Side-chain swaps in a nanobody against a PorT family protein

A leucine on a target loop, surrounded by nanobody side chains, marks this site on a PorT family protein from Bacteroidota. Beside it run strands bearing aromatic and branched nonpolar residues. All structures and outcomes here come from computation, and none was measured in an experiment.

Target sequence: MSYFKILSLLGFLFTATFPAIGQEKADDSRNKIQFGLKAGLNYSNVYNRKGEAFKPMAKPGFVGGGFVSIPLTTHMGAQIELLYSQKGFSATGIILGEPYDFKRTSSYIDLPLLFAFKPSTLLTLLGGPQYSYLVRQKDVFATAGSSIEQEQEFLKDDERVHTFCFVLGADVNLKNFIVSGRAGWDLLDNSKNEVTATPKYKNAWIQMTLGYRFYQ

Starting nanobody: QVQLQESGGGLVQAGGSLRLSCAASGNIFSILIMGWYRQAPGKERELVASINSGGRTNYADSVKGRFTISRDNAKNTVYLQMNSLKPEDTAVYYCAAAVFPRNYGGYTYYFFALYWGQGTQVTVSS

Modelled complex:
Amino acid sequence: MSYFKILSLLGFLFTATFPAIGQEKADDSRNKIQFGLKAGLNYSNVYNRKGEAFKPMAKPGFVGGGFVSIPLTTHMGAQIELLYSQKGFSATGIILGEPYDFKRTSSYIDLPLLFAFKPSTLLTLLGGPQYSYLVRQKDVFATAGSSIEQEQEFLKDDERVHTFCFVLGADVNLKNFIVSGRAGWDLLDNSKNEVTATPKYKNAWIQMTLGYRFYQ
Amino acid sequence: QVQLQESGGGLVQAGGSLRLSCAASGNIFSILIMGWYRQAPGKERELVASINSGGRTNYADSVKGRFTISRDNAKNTVYLQMNSLKPEDTAVYYCAAAVFPRNYGGYTYYFFALYWGQGTQVTVSS
């Protein structure tokens, strides 16, 4: 699996918007402040690895939270989100003749600050920076008939708890319901400390959510 | 700061028995798997036996039925009972362990590291 296939799919979604652009002048819902909730799944992996001892694979995680959409014009706006978002990766290997599985779940509070382009009432294109705060990290190592589970204590010098990301995506608006597809990636490595044995990488994920918009 | 200490090697006649021990000590959070490798002169190091934390064992075909691996979790010690020894079992036997070490001031490692003992000589005379 590669990030290029994920980014290419997102780019394809942008090019498939032409039918909606020319038709939606009569609906003014885009001029109202809107808020709602959303929930869904991340499919996350890691990139830009340093000191690799394993081959990572993408894993699913949960995401959920709320958003506020603030209009600037009929076709442009801003959107602020607050999400609980599970990222991370899985891997497999062999040690002393024994196969093992590894899963890391990194749970964040995500605060996307997004520019919104609304060519119609049906479609919203979103992109922008995101602040992320690491609240939990859980590793599970499994072999046949046994497992070792540990939850990381965050040492100030070892883990980057405050990080920044970039996200791009599209929403399909169906009255009060929203179907959202999004890609995101870290801009900074997971570790601040050069001396730790922790592998260094950046998270990358695709995100699919269902949302519900509440009207005033 | 994790150390593996082997004992129990020596000289024995063919058909005899030896019991090897390997104790893990130091700054250990947990041990995923322990085992034994051997290296005869002019040959590559090969797995003899391993045992995971749940008790699952793995043996090389050349030693099945003759060797038995066991562990004492309270002592972080693994044992290799070697019966019906043959001259071709002559080698340096190395203890190995995949260990989650405990770092200074707690733990910060999320991955195991592989540790080796110094080796103990086993010689089987004909």

Numbering is sequential along each chain, with no antibody scheme. Residues are the binder's unless labelled as the target's. Each round starts from the template, the best design so far.

1. L32P+F100M. In CDR1, L32 rests on target T143 and I148, while F100 in CDR3 meets target F141 and I148. The pair ranks better and becomes the template. Both new residues contact target F141 and I148, and F29 and S30 also settle against target I148. Proline may shape CDR1 to suit the strands while flexible methionine fits alongside, but their contributions are not separated.

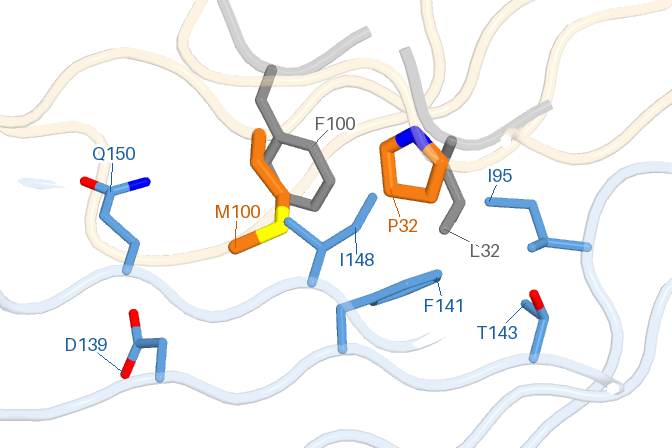
L32P+F100M near target F141, T143 and I148, with old side chains gray, new ones orange and target residues blue. Dashes in these pictures mark polar contacts in a single prediction; the text follows the consensus of the predictions, so the two can differ.

2. M100S+P101Q. M100 covers target F141 and I148, and the P101 backbone hydrogen-bonds to target Q150. The variant is predicted to bind more weakly and is dropped. S100 only grazes target Q150, Q101 finds no steady partner, and F29 loses target I148 and E149. Serine is probably too small and polar for this patch.

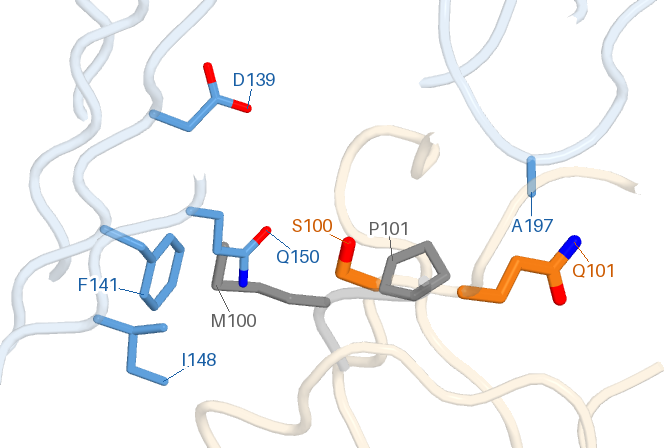
M100S+P101Q with target F141, I148 and Q150.

3. Y109R+F112R. In CDR3, Y109 brushes target T198, and F112 lies against target I95, Y100, F102 and F141. This design comes out behind in the prediction, so the template stays. R109 gains a salt bridge to target E52, but R112 also turns toward that glutamate. The ion pair apparently cannot repay the lost aromatic packing.

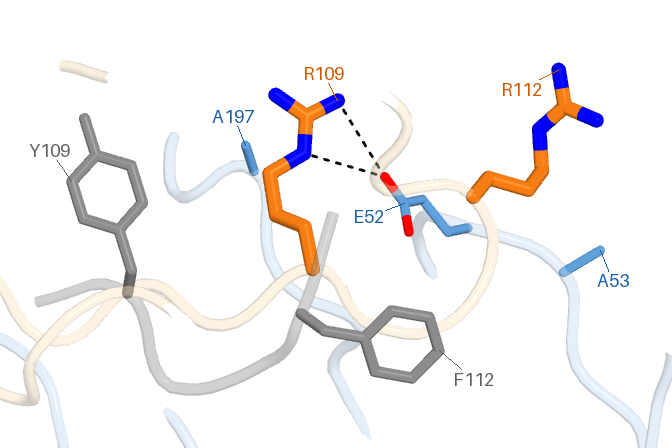
Y109R+F112R with target E52 and A197, the old binder laid onto the new pose.

4. F29V+Y110N. F29 in CDR1 spans target I148, E149 and Q150. Y110 in CDR3 contacts target A197 and T198, and its backbone bonds to target R104. The swaps rank worse and are discarded. V29 merely skims target Q150, as N110 does target T198, suggesting that the shorter side chains lack reach.

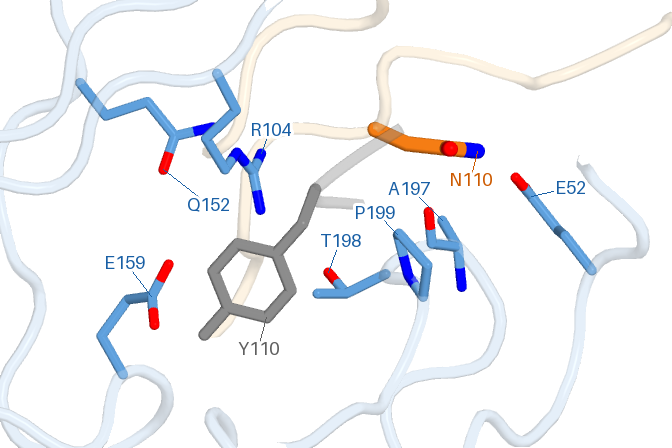
Y110N with target R104, A197 and T198.

5. Y104W+F111G. In CDR3, Y104 has no steady contact, whereas F111 sits among target F54, F89, F102 and P199. The combination is predicted to bind more tightly and is carried forward. W104 still has no steady partner, and G111 makes only faint contact. However, the pose shifts, bringing Y110 onto target F54 and I33 onto target F141. Glycine may let the loop resettle, although neither swap is tested alone.

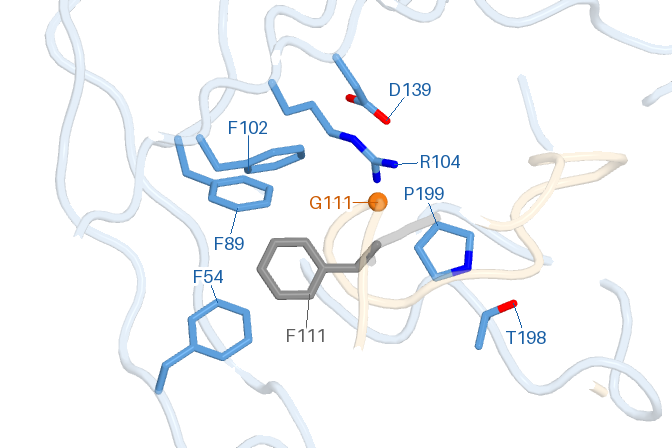
F111G with target F54, F89, F102 and P199.

6. Y110M+G111D. Y110 now touches target E52, F54, P56 and F89, while G111 lightly meets target F102, R104 and D139. The prediction is a destabilized complex, and the template holds. M110 contacts target F54 and Y100, and D111 lands near the similarly charged target E52. Repulsion and the missing ring are both plausible costs.

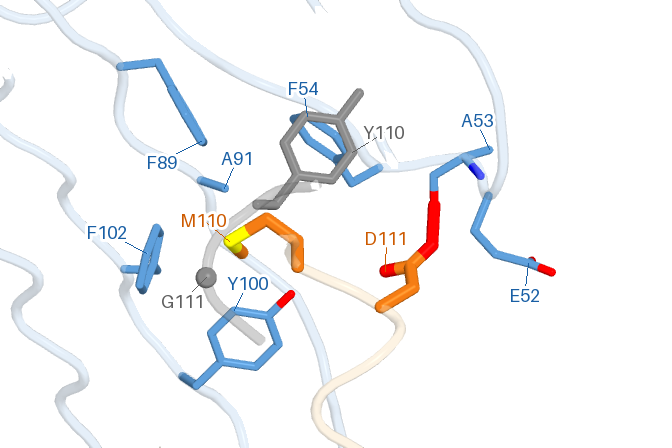
Y110M+G111D with target E52, F54, F89 and Y100.

7. F112S+L114H. F112 nestles among target F54, Y100, F102 and F141, and L114, late in CDR3, leans on target I95 and L96. The result ranks worse and is set aside. In a shifted pose, S112 scarcely reaches target I95, and H114 loses target L96. Polar replacements probably leave this hydrophobic surface poorly covered.

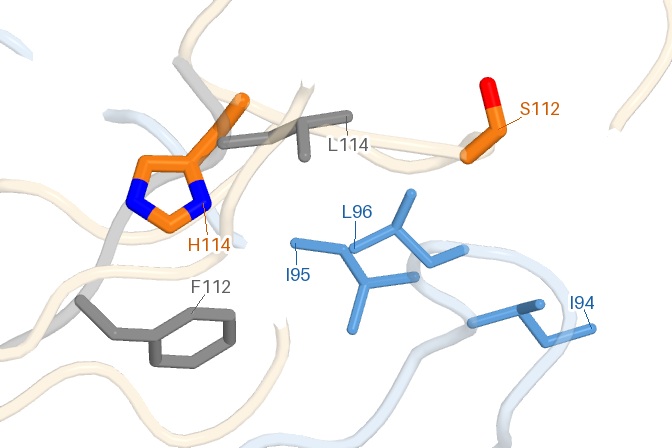
F112S+L114H with target I95 and L96, the old binder laid onto the new pose.

8. G106P+Y109P. G106 in CDR3 has no steady partner, and Y109 contacts target R49, E52, P199 and K200. The ranking is about the same, so neither swap is kept. P106 grazes the target loop around P199. P109 meets target K200 and Y201 and forms a backbone hydrogen bond to target R104, but R56 loses its salt bridge to target E98. Gains and losses may cancel.

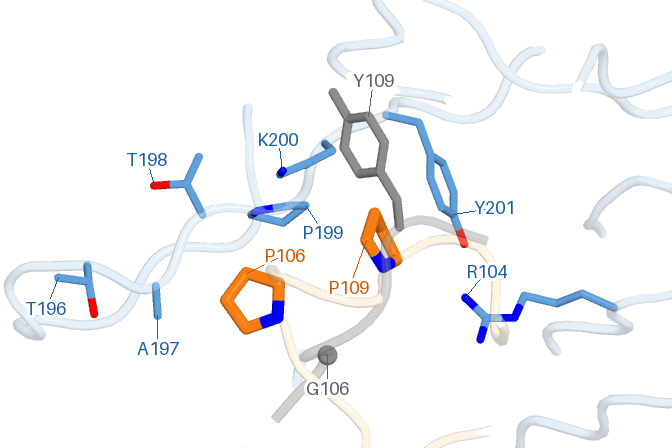
G106P+Y109P with target R104, P199, K200 and Y201.

9. R56K+A96S. R56 in CDR2 pairs with target E98 and rests on target A144, while A96 at the base of CDR3 brushes target L96. Predicted binding is essentially unchanged, and the template remains. K56 preserves both contacts, and S96 fits against the target leucine. Keeping a positive charge at 56 and a small residue at 96 seems sufficient.

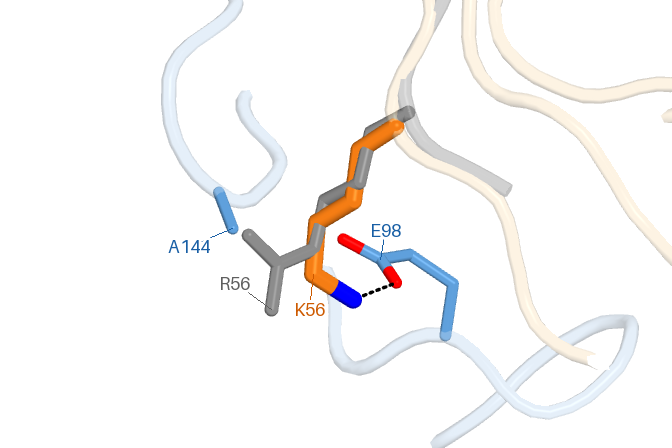
R56K with target E98 and A144.

10. M100W+T108E. M100 lies on target F141 and I148, and T108 in CDR3 skims target R104, T198 and P199. The pair comes out far behind in the prediction and is dropped. W100 spreads onto target D139, E149 and Q150 as well, but the pose moves, parting I33 from target F141 and F112 from target F102. Tryptophan's bulk may displace its neighbours, and E108 brings a negative charge toward target E52.

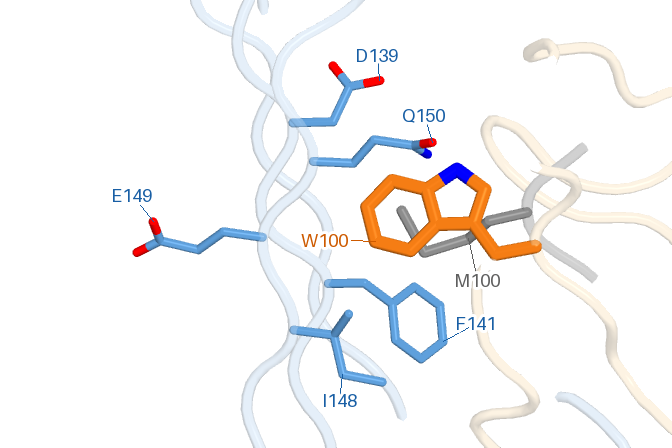
M100W with target D139, F141, I148, E149 and Q150.

11. G35I+A96L. G35, at the end of CDR1, and A96 both lightly touch target L96. The variant ranks far worse and is discarded. No reliable pose emerges, so contacts cannot explain the result. One possibility is that the larger side chains fill the space that receives the target leucine.

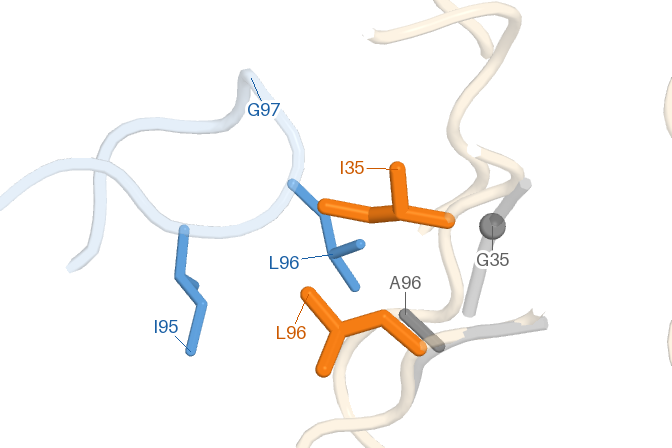
G35I+A96L with target I95, L96 and G97, the variant laid onto the earlier design's pose.

12. G105D+Y109P. G105 in CDR3 just reaches target D158, and Y109 lies against target R49, E52, P199 and K200. These swaps are predicted to stabilize the complex and join the template. D105 has no steady contact, while P109 touches target P199 and bonds through its backbone to target R104. Y110 gains target Y201. The benefit may lie in loop shape, but Y109P brought no gain alongside G106P, so proline alone cannot be credited.

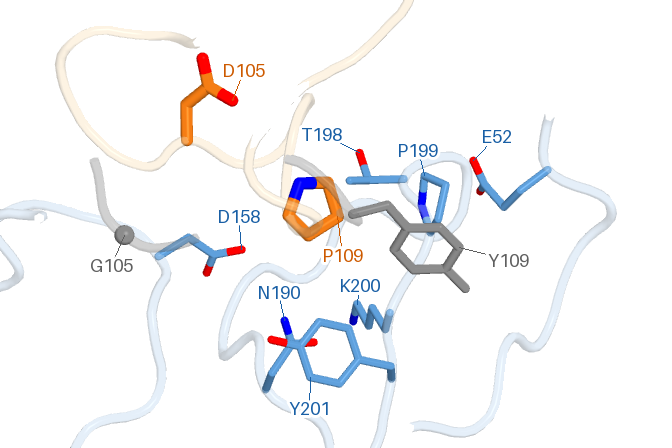
G105D+Y109P with target D158, P199 and Y201.

13. I33S+W104N. I33 in CDR1 bridges target I95, L96, E98, F141 and T143. W104 now lies on target D158, E159 and S191, hydrogen-bonding to the glutamate. Predicted binding is far weaker, and the template stands. S33 retains only a glancing contact with target L96, N104 has no steady partner, and N58 loses its bond to target E98. Lost packing at both positions probably contributes.

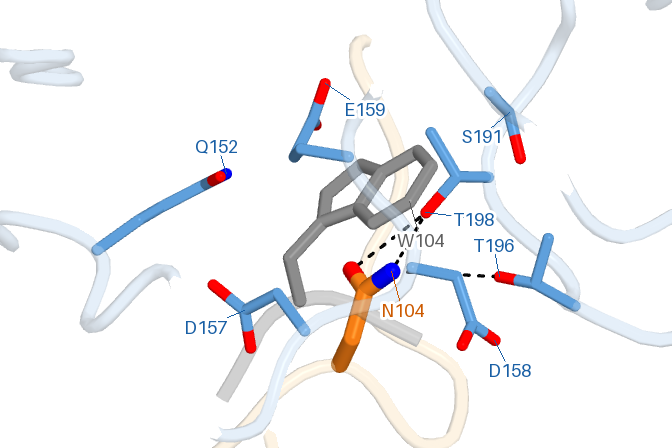
W104N with target D158, E159 and S191.

14. W104K+F112V. W104 contacts target D158, E159 and S191, and F112 occupies the target's aromatic cluster. The design ranks worse and is not kept. K104 only brushes target E153, D157 and D158, and V112 holds just target F141. A complementary charge near the acidic loop seems a poor trade for these rings.

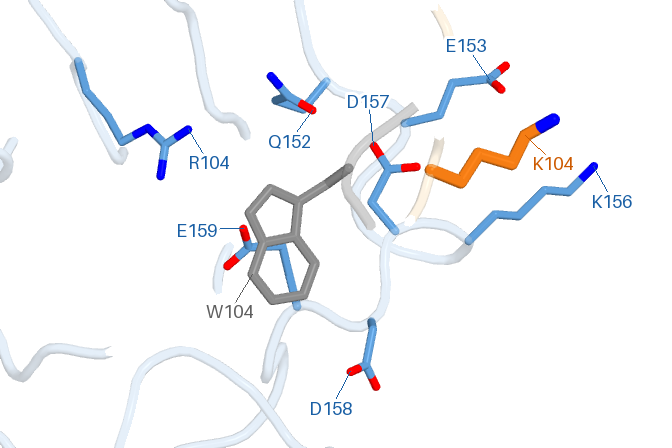
W104K with target E153, D157, D158 and E159.

15. S30F+S50T. S30 in CDR1 touches target I148, and S50 in CDR2 sits against target L96, hydrogen-bonding to its backbone. The prediction puts this pair far behind, leaving the template in place. F30 reaches target F141 and I148, but the pose shifts, P32 and I33 lose strand contacts, and T50 lacks the hydrogen bond. Crowding at either position could be responsible.

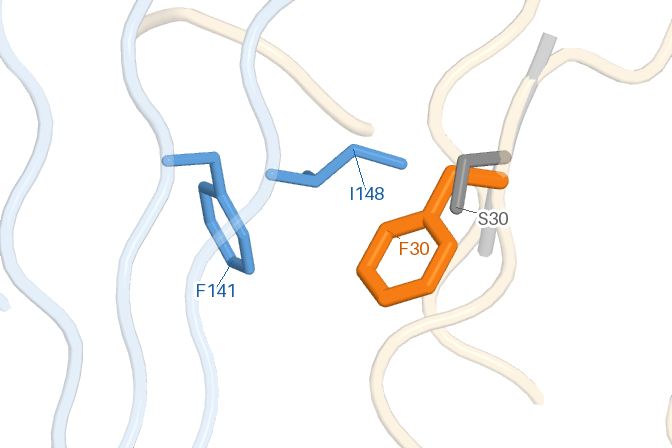
S30F with target F141 and I148.

16. N103G+Y110T. N103 in CDR3 grazes target Q150 and E153. Y110 hydrogen-bonds to target N48 and lodges among target E52, F54, F89, P199 and Y201. The variant is predicted to bind more weakly and is dropped. G103 keeps the same faint contacts, whereas T110 retains only target F54, and F112 loses target F102. The missing tyrosine is the likelier cause, though it is not isolated.

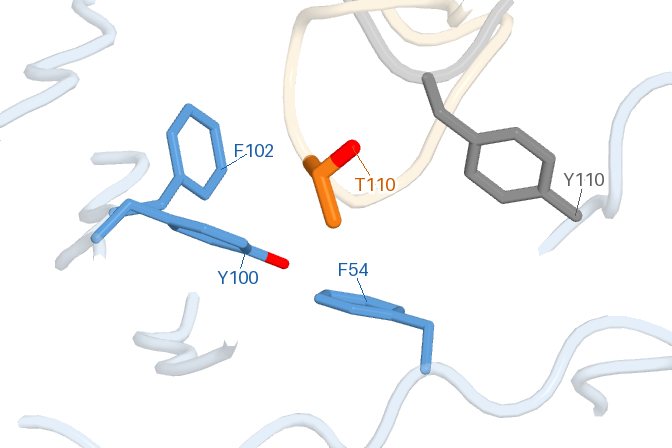
Y110T with target F54, Y100 and F102, the old binder laid onto the new pose.

The best design is the template from round 12, carrying L32P+F100M+Y104W+G105D+Y109P+F111G. It ranks far better than the start, and its predicted interface is moderately confident.

Final nanobody: QVQLQESGGGLVQAGGSLRLSCAASGNIFSIPIMGWYRQAPGKERELVASINSGGRTNYADSVKGRFTISRDNAKNTVYLQMNSLKPEDTAVYYCAAAVMPRNWDGYTPYGFALYWGQGTQVTVSS

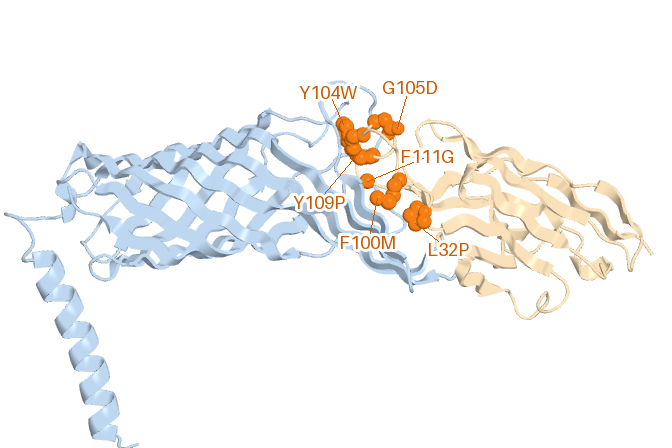
The whole final complex, with the target pale blue, the binder pale orange and side chains that differ from the start as orange spheres.

The predictions favor a binder that covers the target's nonpolar strands while leaving room for target L96, though paired swaps make each positional preference an inference. Around that leucine, they favor hydrophobic I33, small residues at 35 and 96, and hydrogen-bonding S50, with arginine or lysine at 56 facing target E98. Target F141 and I148 suit compact P32 and flexible, nonpolar M100.

In CDR3, the predictions favor aromatic rings at 110 and 112 around target F54, and tryptophan at 104 against the acidic target loop, in a loop that also carries D105, P109 and G111. They disfavor added bulk at 30, 35, 50, 96 or 100, small or charged replacements for the hydrophobic anchors, and acidic side chains near target E52.